# Minibinder design against a bacterial four helix bundle protein

The target is a bacterial four helix bundle protein.

Target sequence: MDKPHKKLDVWKLSMELSRRIYHLTAGNPGEGKFGLVPQMRRAAVSVPSNLAKGAARSSDNEFRNFLSIARSSLSELDTQLDLSQQLGFITVESRSEVDGLLTRVDKMLYALYQLKKGIVPSK

Starting binder: HSPSDAEERALKVEITADFLQGQYGVSERRAEEIARRVVRRAEENGTSVLRALFEVAYELARRGELDADPEKVRELGRDLVGRD

This is the structural model for those sequences.
Amino acid sequence: MDKPHKKLDVWKLSMELSRRIYHLTAGNPGEGKFGLVPQMRRAAVSVPSNLAKGAARSSDNEFRNFLSIARSSLSELDTQLDLSQQLGFITVESRSEVDGLLTRVDKMLYALYQLKKGIVPSK
Amino acid sequence: HSPSDAEERALKVEITADFLQGQYGVSERRAEEIARRVVRRAEENGTSVLRALFEVAYELARRGELDADPEKVRELGRDLVGRD
Repeated sequence: MDKPHKKLDVWKLSMELSRRIYHLTAGNPGEGKFGLVPQMRRAAVSVPSNLAKGAARSSDNEFRNFLSIARSSLSELDTQLDLSQQLGFITVESRSEVDGLLTRVDKMLYALYQLKKGIVPSK
Repeated sequence: HSPSDAEERALKVEITADFLQGQYGVSERRAEEIARRVVRRAEENGTSVLRALFEVAYELARRGELDADPEKVRELGRDLVGRD
């Protein structure tokens, strides 16, 4: 299906982030991994999903609301990655491999949010 | 306390540059250069920064100065800028 969100590089990057999270959480999990893996995968997939929902809206306010939800999901994922590293479920190296992508997606979501807001004077 | 005009312009440039880097893969320095042009265009024409962004990006893509298909730039601009 040819939809507007598929033209956005932030959507493509968030899809790549989701793929990376599935790879990072793949394999034979230890006892402590069971609850965290599904949550991380859900948070990752939520980012491109909310981008798609927002891009399908006709209202800039609604689009921005979905962008905010996408950013919140990214923050949730970041926290879960920190916890996974602290618990030894992923290595510092593996964590660092997704940091750049997380940062890029977050910056683009914020930029898109601000551009849709119009970046008006605070006065 | 409200930001000054200079502070607001700097924010617009920063946000625009961030989008250009992510969407079109230009260097930070190039993105800032283009972003300043975009913000000036928006001020001069009284349009949104977003509209000016896609106008400038289209012009650059047509001249081969942005690594993007000009028609795809125009299509994305149409989708994002919105027409009442």

Every structure here is a computed model, and effects on binding are predicted from those models rather than measured.

## Helix 1 and the target's central surface

K12Y+Q23H is a far poorer predicted binder than the starting design, our first incumbent. In the incumbent's helix 1, K12 rests on target I119, while Q23 hydrogen-bonds to the backbone of target K7 and D9. Histidine may not reproduce those bonds, but the new model is too uncertain to show what either replacement does.

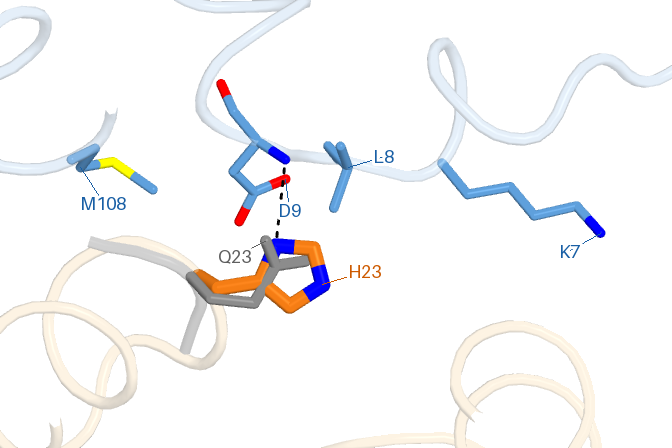
Q23H near target K7, L8, D9 and M108, with the old side chain gray, the new one orange and target residues blue. In every panel, a dashed line is a polar contact in that particular model; the discussion ignores those that don't recur across predictions.

S2W+G22F also gives a much poorer predicted binder, with no reliable pose. S2 has no steady target contact, and G22 just grazes target D9, R104 and M108. A ring in place of glycine could crowd that spot, though this is a guess.

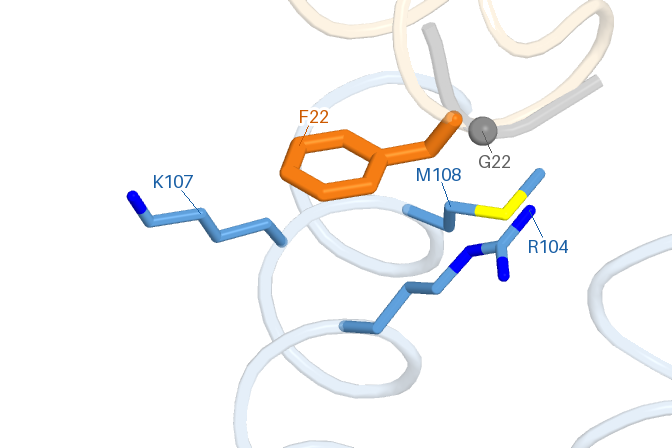
G22F beside target R104, K107 and M108.

F19Y+G22V is a poorer predicted binder. Where F19 lies on target L115, Y19 also reaches M108 and L112, and V22 settles against target M108. The added contacts do not explain the loss, although burying a tyrosine hydroxyl among nonpolar side chains could be costly.

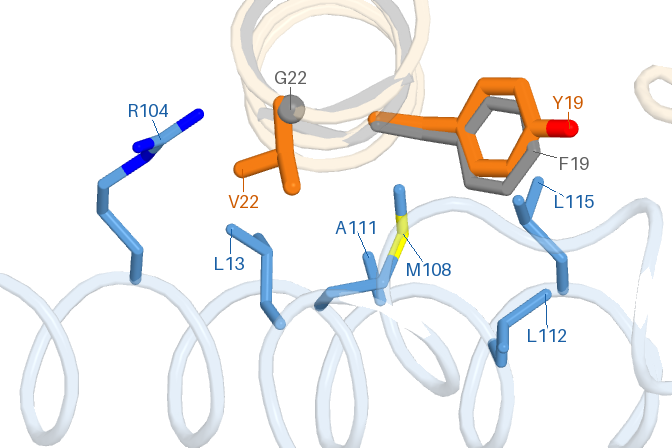
F19Y+G22V with target M108, L112 and L115.

With E8R+Q23E, the design is a far poorer predicted binder and cannot be placed reliably. The original E8 touches target P121. At position 23, glutamate keeps glutamine's shape but lacks its hydrogen-bond donor and would bring negative charge near target D9, a plausible liability.

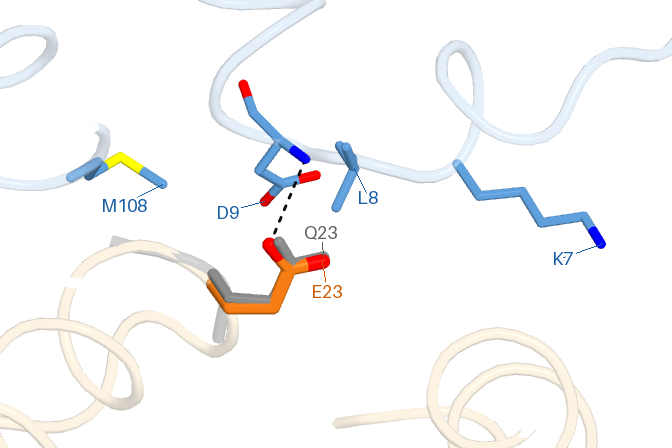
Q23E near target K7, L8 and D9.

L11F+T47S is a better predicted binder and becomes the incumbent. L11 leans on target I119, whereas F11 lies against Y110 and Q114, where a flat ring can cover more surface. Loop position 47 makes no steady contact either way, so F11 is the likelier contributor, though it is not tested alone.

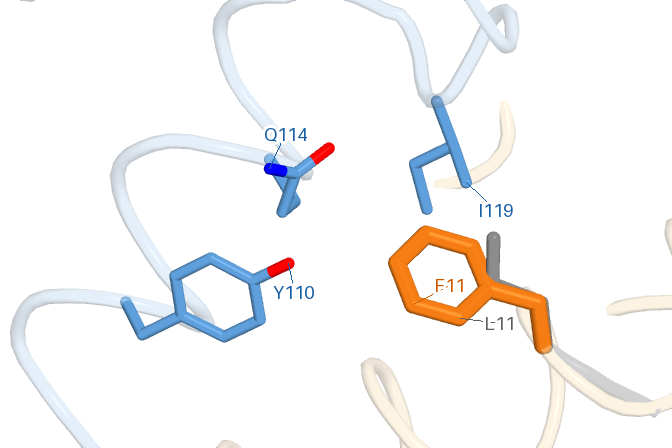
L11F among target Y110, Q114 and I119.

## The loop before helix 3, and the flanking helices

Q21E+S48R yields a better predicted binder, and both replacements carry forward. Neither old residue has a steady target contact. R48 reaches from its loop to form a salt bridge with target D60, despite sitting near the like-charged K116. E21 grazes target K107, which binder D18 now packs against. Charge pairing at either site could account for the gain.

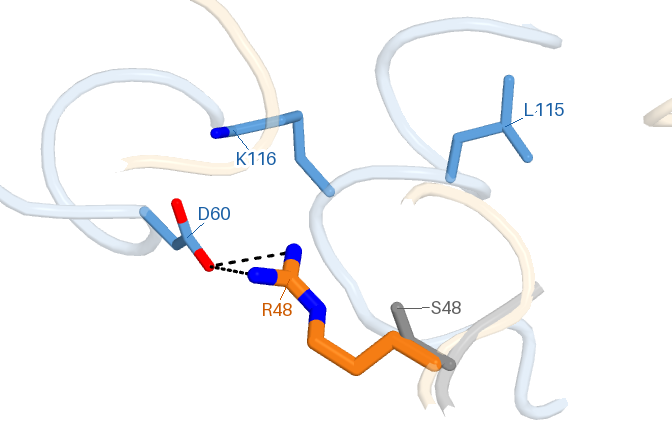
S48R with target D60, L115 and K116.

K12A+L80Q is a better predicted binder too, and takes over as incumbent. A12 gives up most of the contact with target I119. In helix 4, L80 touches target F63 and hydrogen-bonds through its backbone to target K116. Q80 drops the F63 contact but keeps that bond, adds a side-chain hydrogen bond and packs along K116. A neutral amide seems well suited to this lysine, though A12 may share the credit.

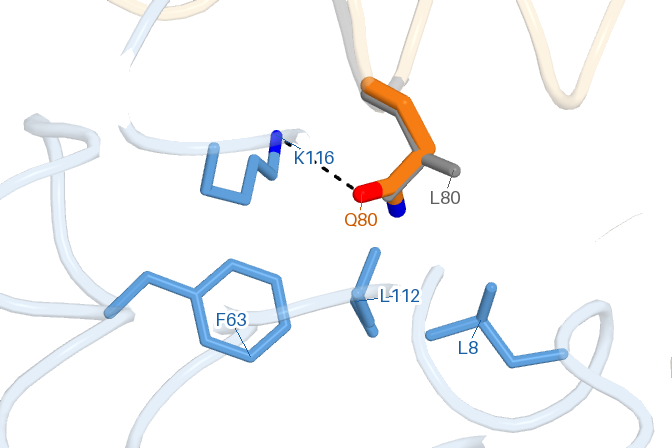
L80Q near target L8, F63, L112 and K116.

D5S+Q23I is a far poorer predicted binder. Position 5 only skims the target's C-terminal tail before and after. Isoleucine's side chain cannot hydrogen-bond, so I23 loses the links to the target's K7 and D9 backbone and merely brushes D9 and M108. All three designs replacing Q23 fare badly, suggesting that its amide matters, although each carries a second change.

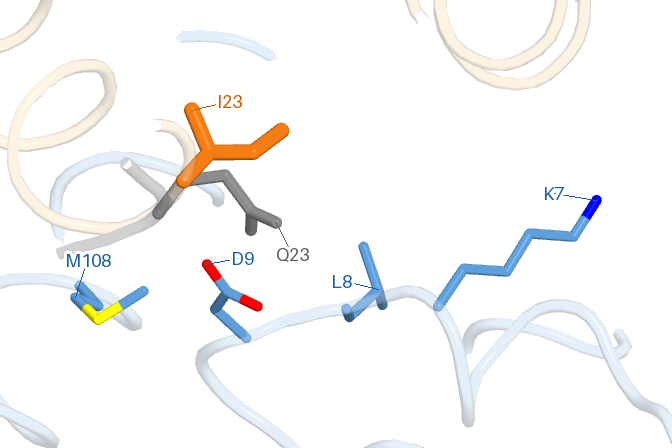
Q23I with target K7, D9 and M108.

R48Q+L76Y comes out as a poorer predicted binder. Q48 still touches target G118 but loses the salt bridge to D60. In helix 4, L76 nestles against target K7 and L8; Y76 gains a hydrogen bond to the K7 backbone but leaves L8. Binder Q23 loses its own bond to K7, so the ring may be disturbing a neighbor.

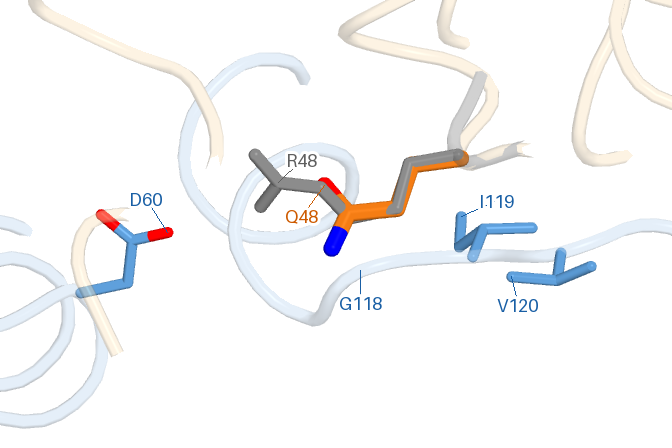
R48Q near target D60 and G118.

L50I+L76W makes a much poorer predicted binder. In helix 3, L50 contacts target L115 and K116, while I50 keeps only L115. W76 still lies on target K7 and L8, but binder D79 comes away from target P4, as it does with Y76. Perhaps a large ring shifts helix 4, though I50 could also contribute.

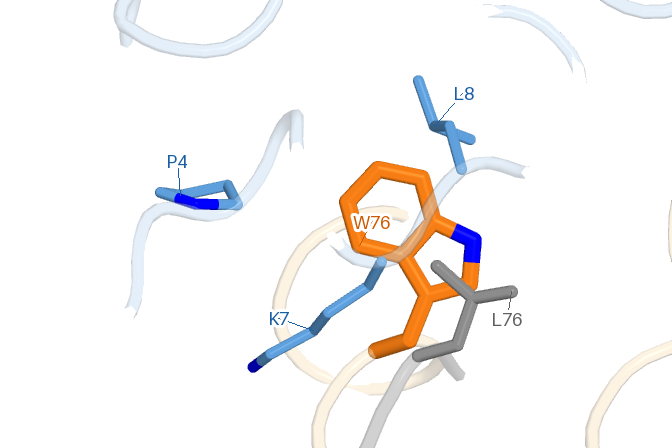
L76W beside target P4, K7 and L8.

R48W+D79A is a poorer predicted binder. W48 spreads over target K116, G118 and I119 and hydrogen-bonds to the L115 backbone, but cannot pair with D60. A79 loses aspartate's salt bridge to target K7 and most of its contact with P4. The extra packing apparently fails to repay the lost charge pairs.

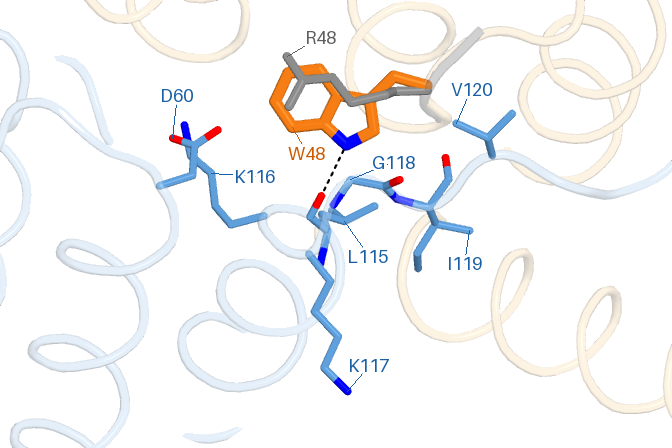
R48W with target D60, L115, K116, G118 and I119.

Q80V+D84E also produces a poorer predicted binder. V80 retains the backbone hydrogen bond to target K116 but loses glutamine's side-chain bond and packing. At the binder's C-terminus, E84 gives up only faint contacts with target S58, S59 and D60, which makes position 80 the likelier cause.

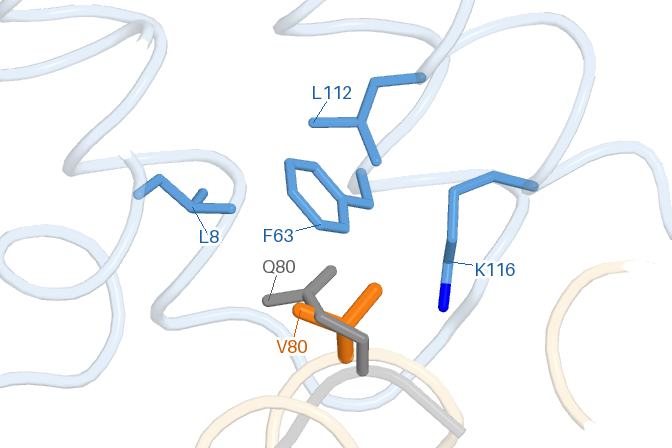
Q80V near target L8, F63 and K116.

## Around target K107, L115 and the C-terminal tail

I15V+D18E is about as good a predicted binder as the incumbent, which stays. The smaller V15 still contacts target A111, Q114 and L115. D18 packs on and forms a salt bridge with target K107, whereas the longer E18 only grazes K107 and A111. That bridge appears dispensable here.

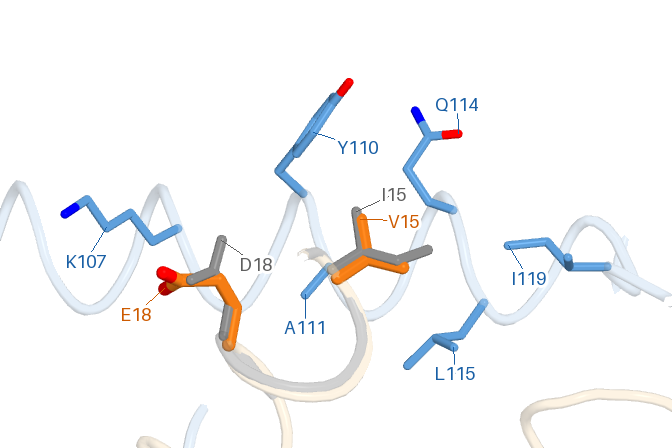
I15V+D18E with target K107, A111, Q114 and L115.

R48N+L50F is a comparable predicted binder and is not kept. N48 loses the salt bridge to target D60 and the G118 contact, just brushing I119 and V120. F50 adds target L112 to leucine's contacts with L115 and K116. Either this packing compensates, or the bridge matters less than the earlier pairs suggest.

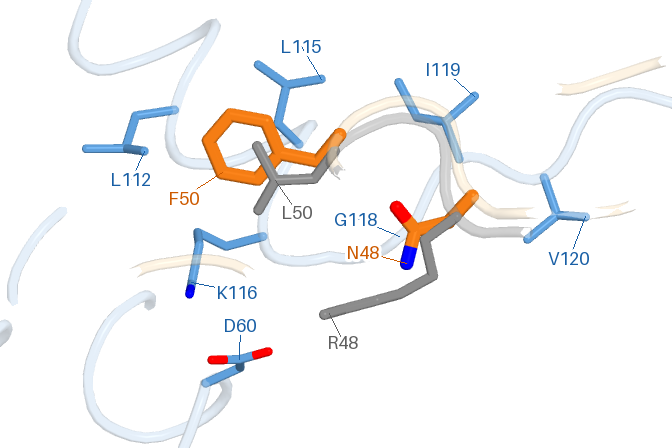
R48N+L50F near target D60, L112, L115 and K116.

D5N+A12F is neither a better nor a poorer predicted binder, so the incumbent holds. Position 5 stays at the fringe of the target's tail. F12 covers target I119 and P121, where A12 only skims I119, with no net benefit. Since a ring is tolerated here, Q23H looks the likelier problem in K12Y+Q23H.

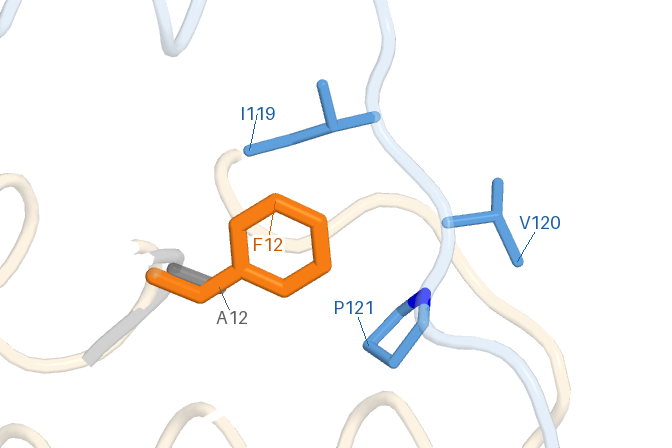
A12F beside target I119, V120 and P121.

## Both ends of the binder, and helix 4

D18E+R83A leaves an essentially equivalent predicted binder and is set aside. E18 packs on target K107 without the salt bridge. A83 loses arginine's hydrogen bonds to the backbone of target A55 and R57, and its packing on A55, but also removes a positive charge near target K116. Those effects may cancel, or this terminal loop may contribute little.

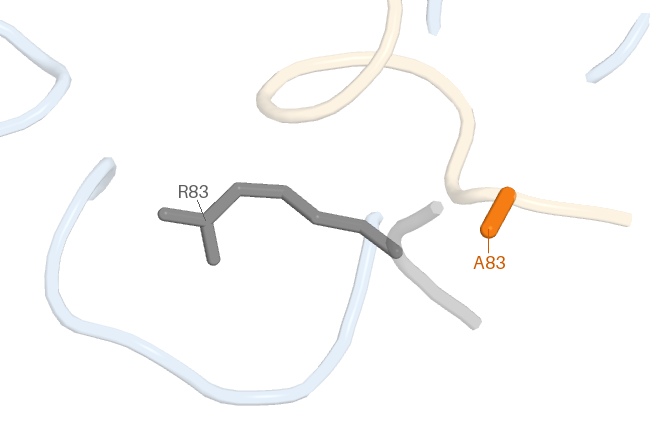
R83A, with the old binder laid onto the new pose and no target residue close enough to draw.

H1K+L76Y is a far poorer predicted binder. Position 1 has no steady target contact either way. Y76 keeps leucine's contacts with target K7 and L8, yet binder Q23 loses both hydrogen bonds and binder D79 leaves target P4. This strengthens the inference that a ring at 76 disrupts the surrounding fit.

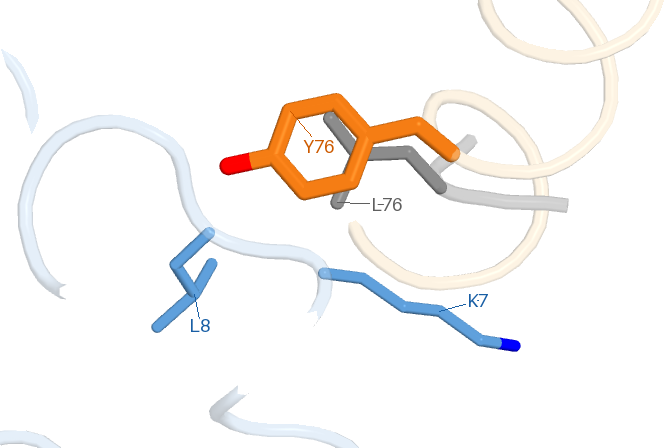
L76Y against target K7 and L8.

E43W+Q80D likewise gives a much poorer predicted binder. In helix 2, W43 touches target P121 just as E43 does, although binder A42 loses that contact. D80 keeps only the backbone hydrogen bond to target K116. Despite its complementary charge, aspartate may be too short to match glutamine's bonding and packing; W43 could also be responsible.

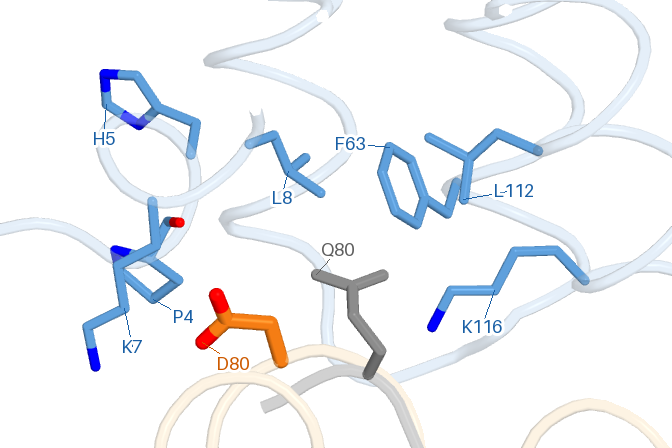
Q80D near target K7, L8, F63 and K116.

## What the predictions favor

The best design carries L11F+K12A+Q21E+T47S+S48R+L80Q. It is a far better predicted binder than the start, with a confidently modelled interface.

Final binder: HSPSDAEERAFAVEITADFLEGQYGVSERRAEEIARRVVRRAEENGSRVLRALFEVAYELARRGELDADPEKVRELGRDQVGRD

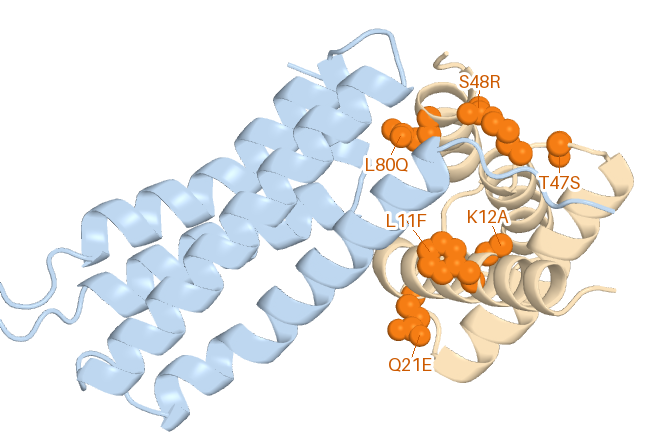
The whole final complex, with the target pale blue, the binder pale orange and side chains that differ from the start as orange spheres.

Because the replacements come in pairs, preferences at single positions remain inferences. The predictions favor a nonpolar center, with binder I15, F19, V49 and L50 gathered around target L115 and an aromatic residue at 11 against target Y110 and Q114. Binder V49 also makes a backbone-to-backbone hydrogen bond with target I119.

Around that center, they favor glutamine at 23 for the target's K7 and D9 backbone, and glutamine at 80 for target K116. Leucine at 76 and aspartate at 79 suit the target's P4, K7 and L8 patch. Arginine at 48 pairs with target D60, though asparagine is tolerated alongside F50. Binder positions 12, 18 and 83 look more forgiving.

The changes to avoid are replacing Q23, shortening Q80, putting large rings at 76 and, more tentatively, adding bulk at 22. On this target, extra contact alone does not reliably make a better predicted binder, particularly when existing hydrogen bonds are lost along the way.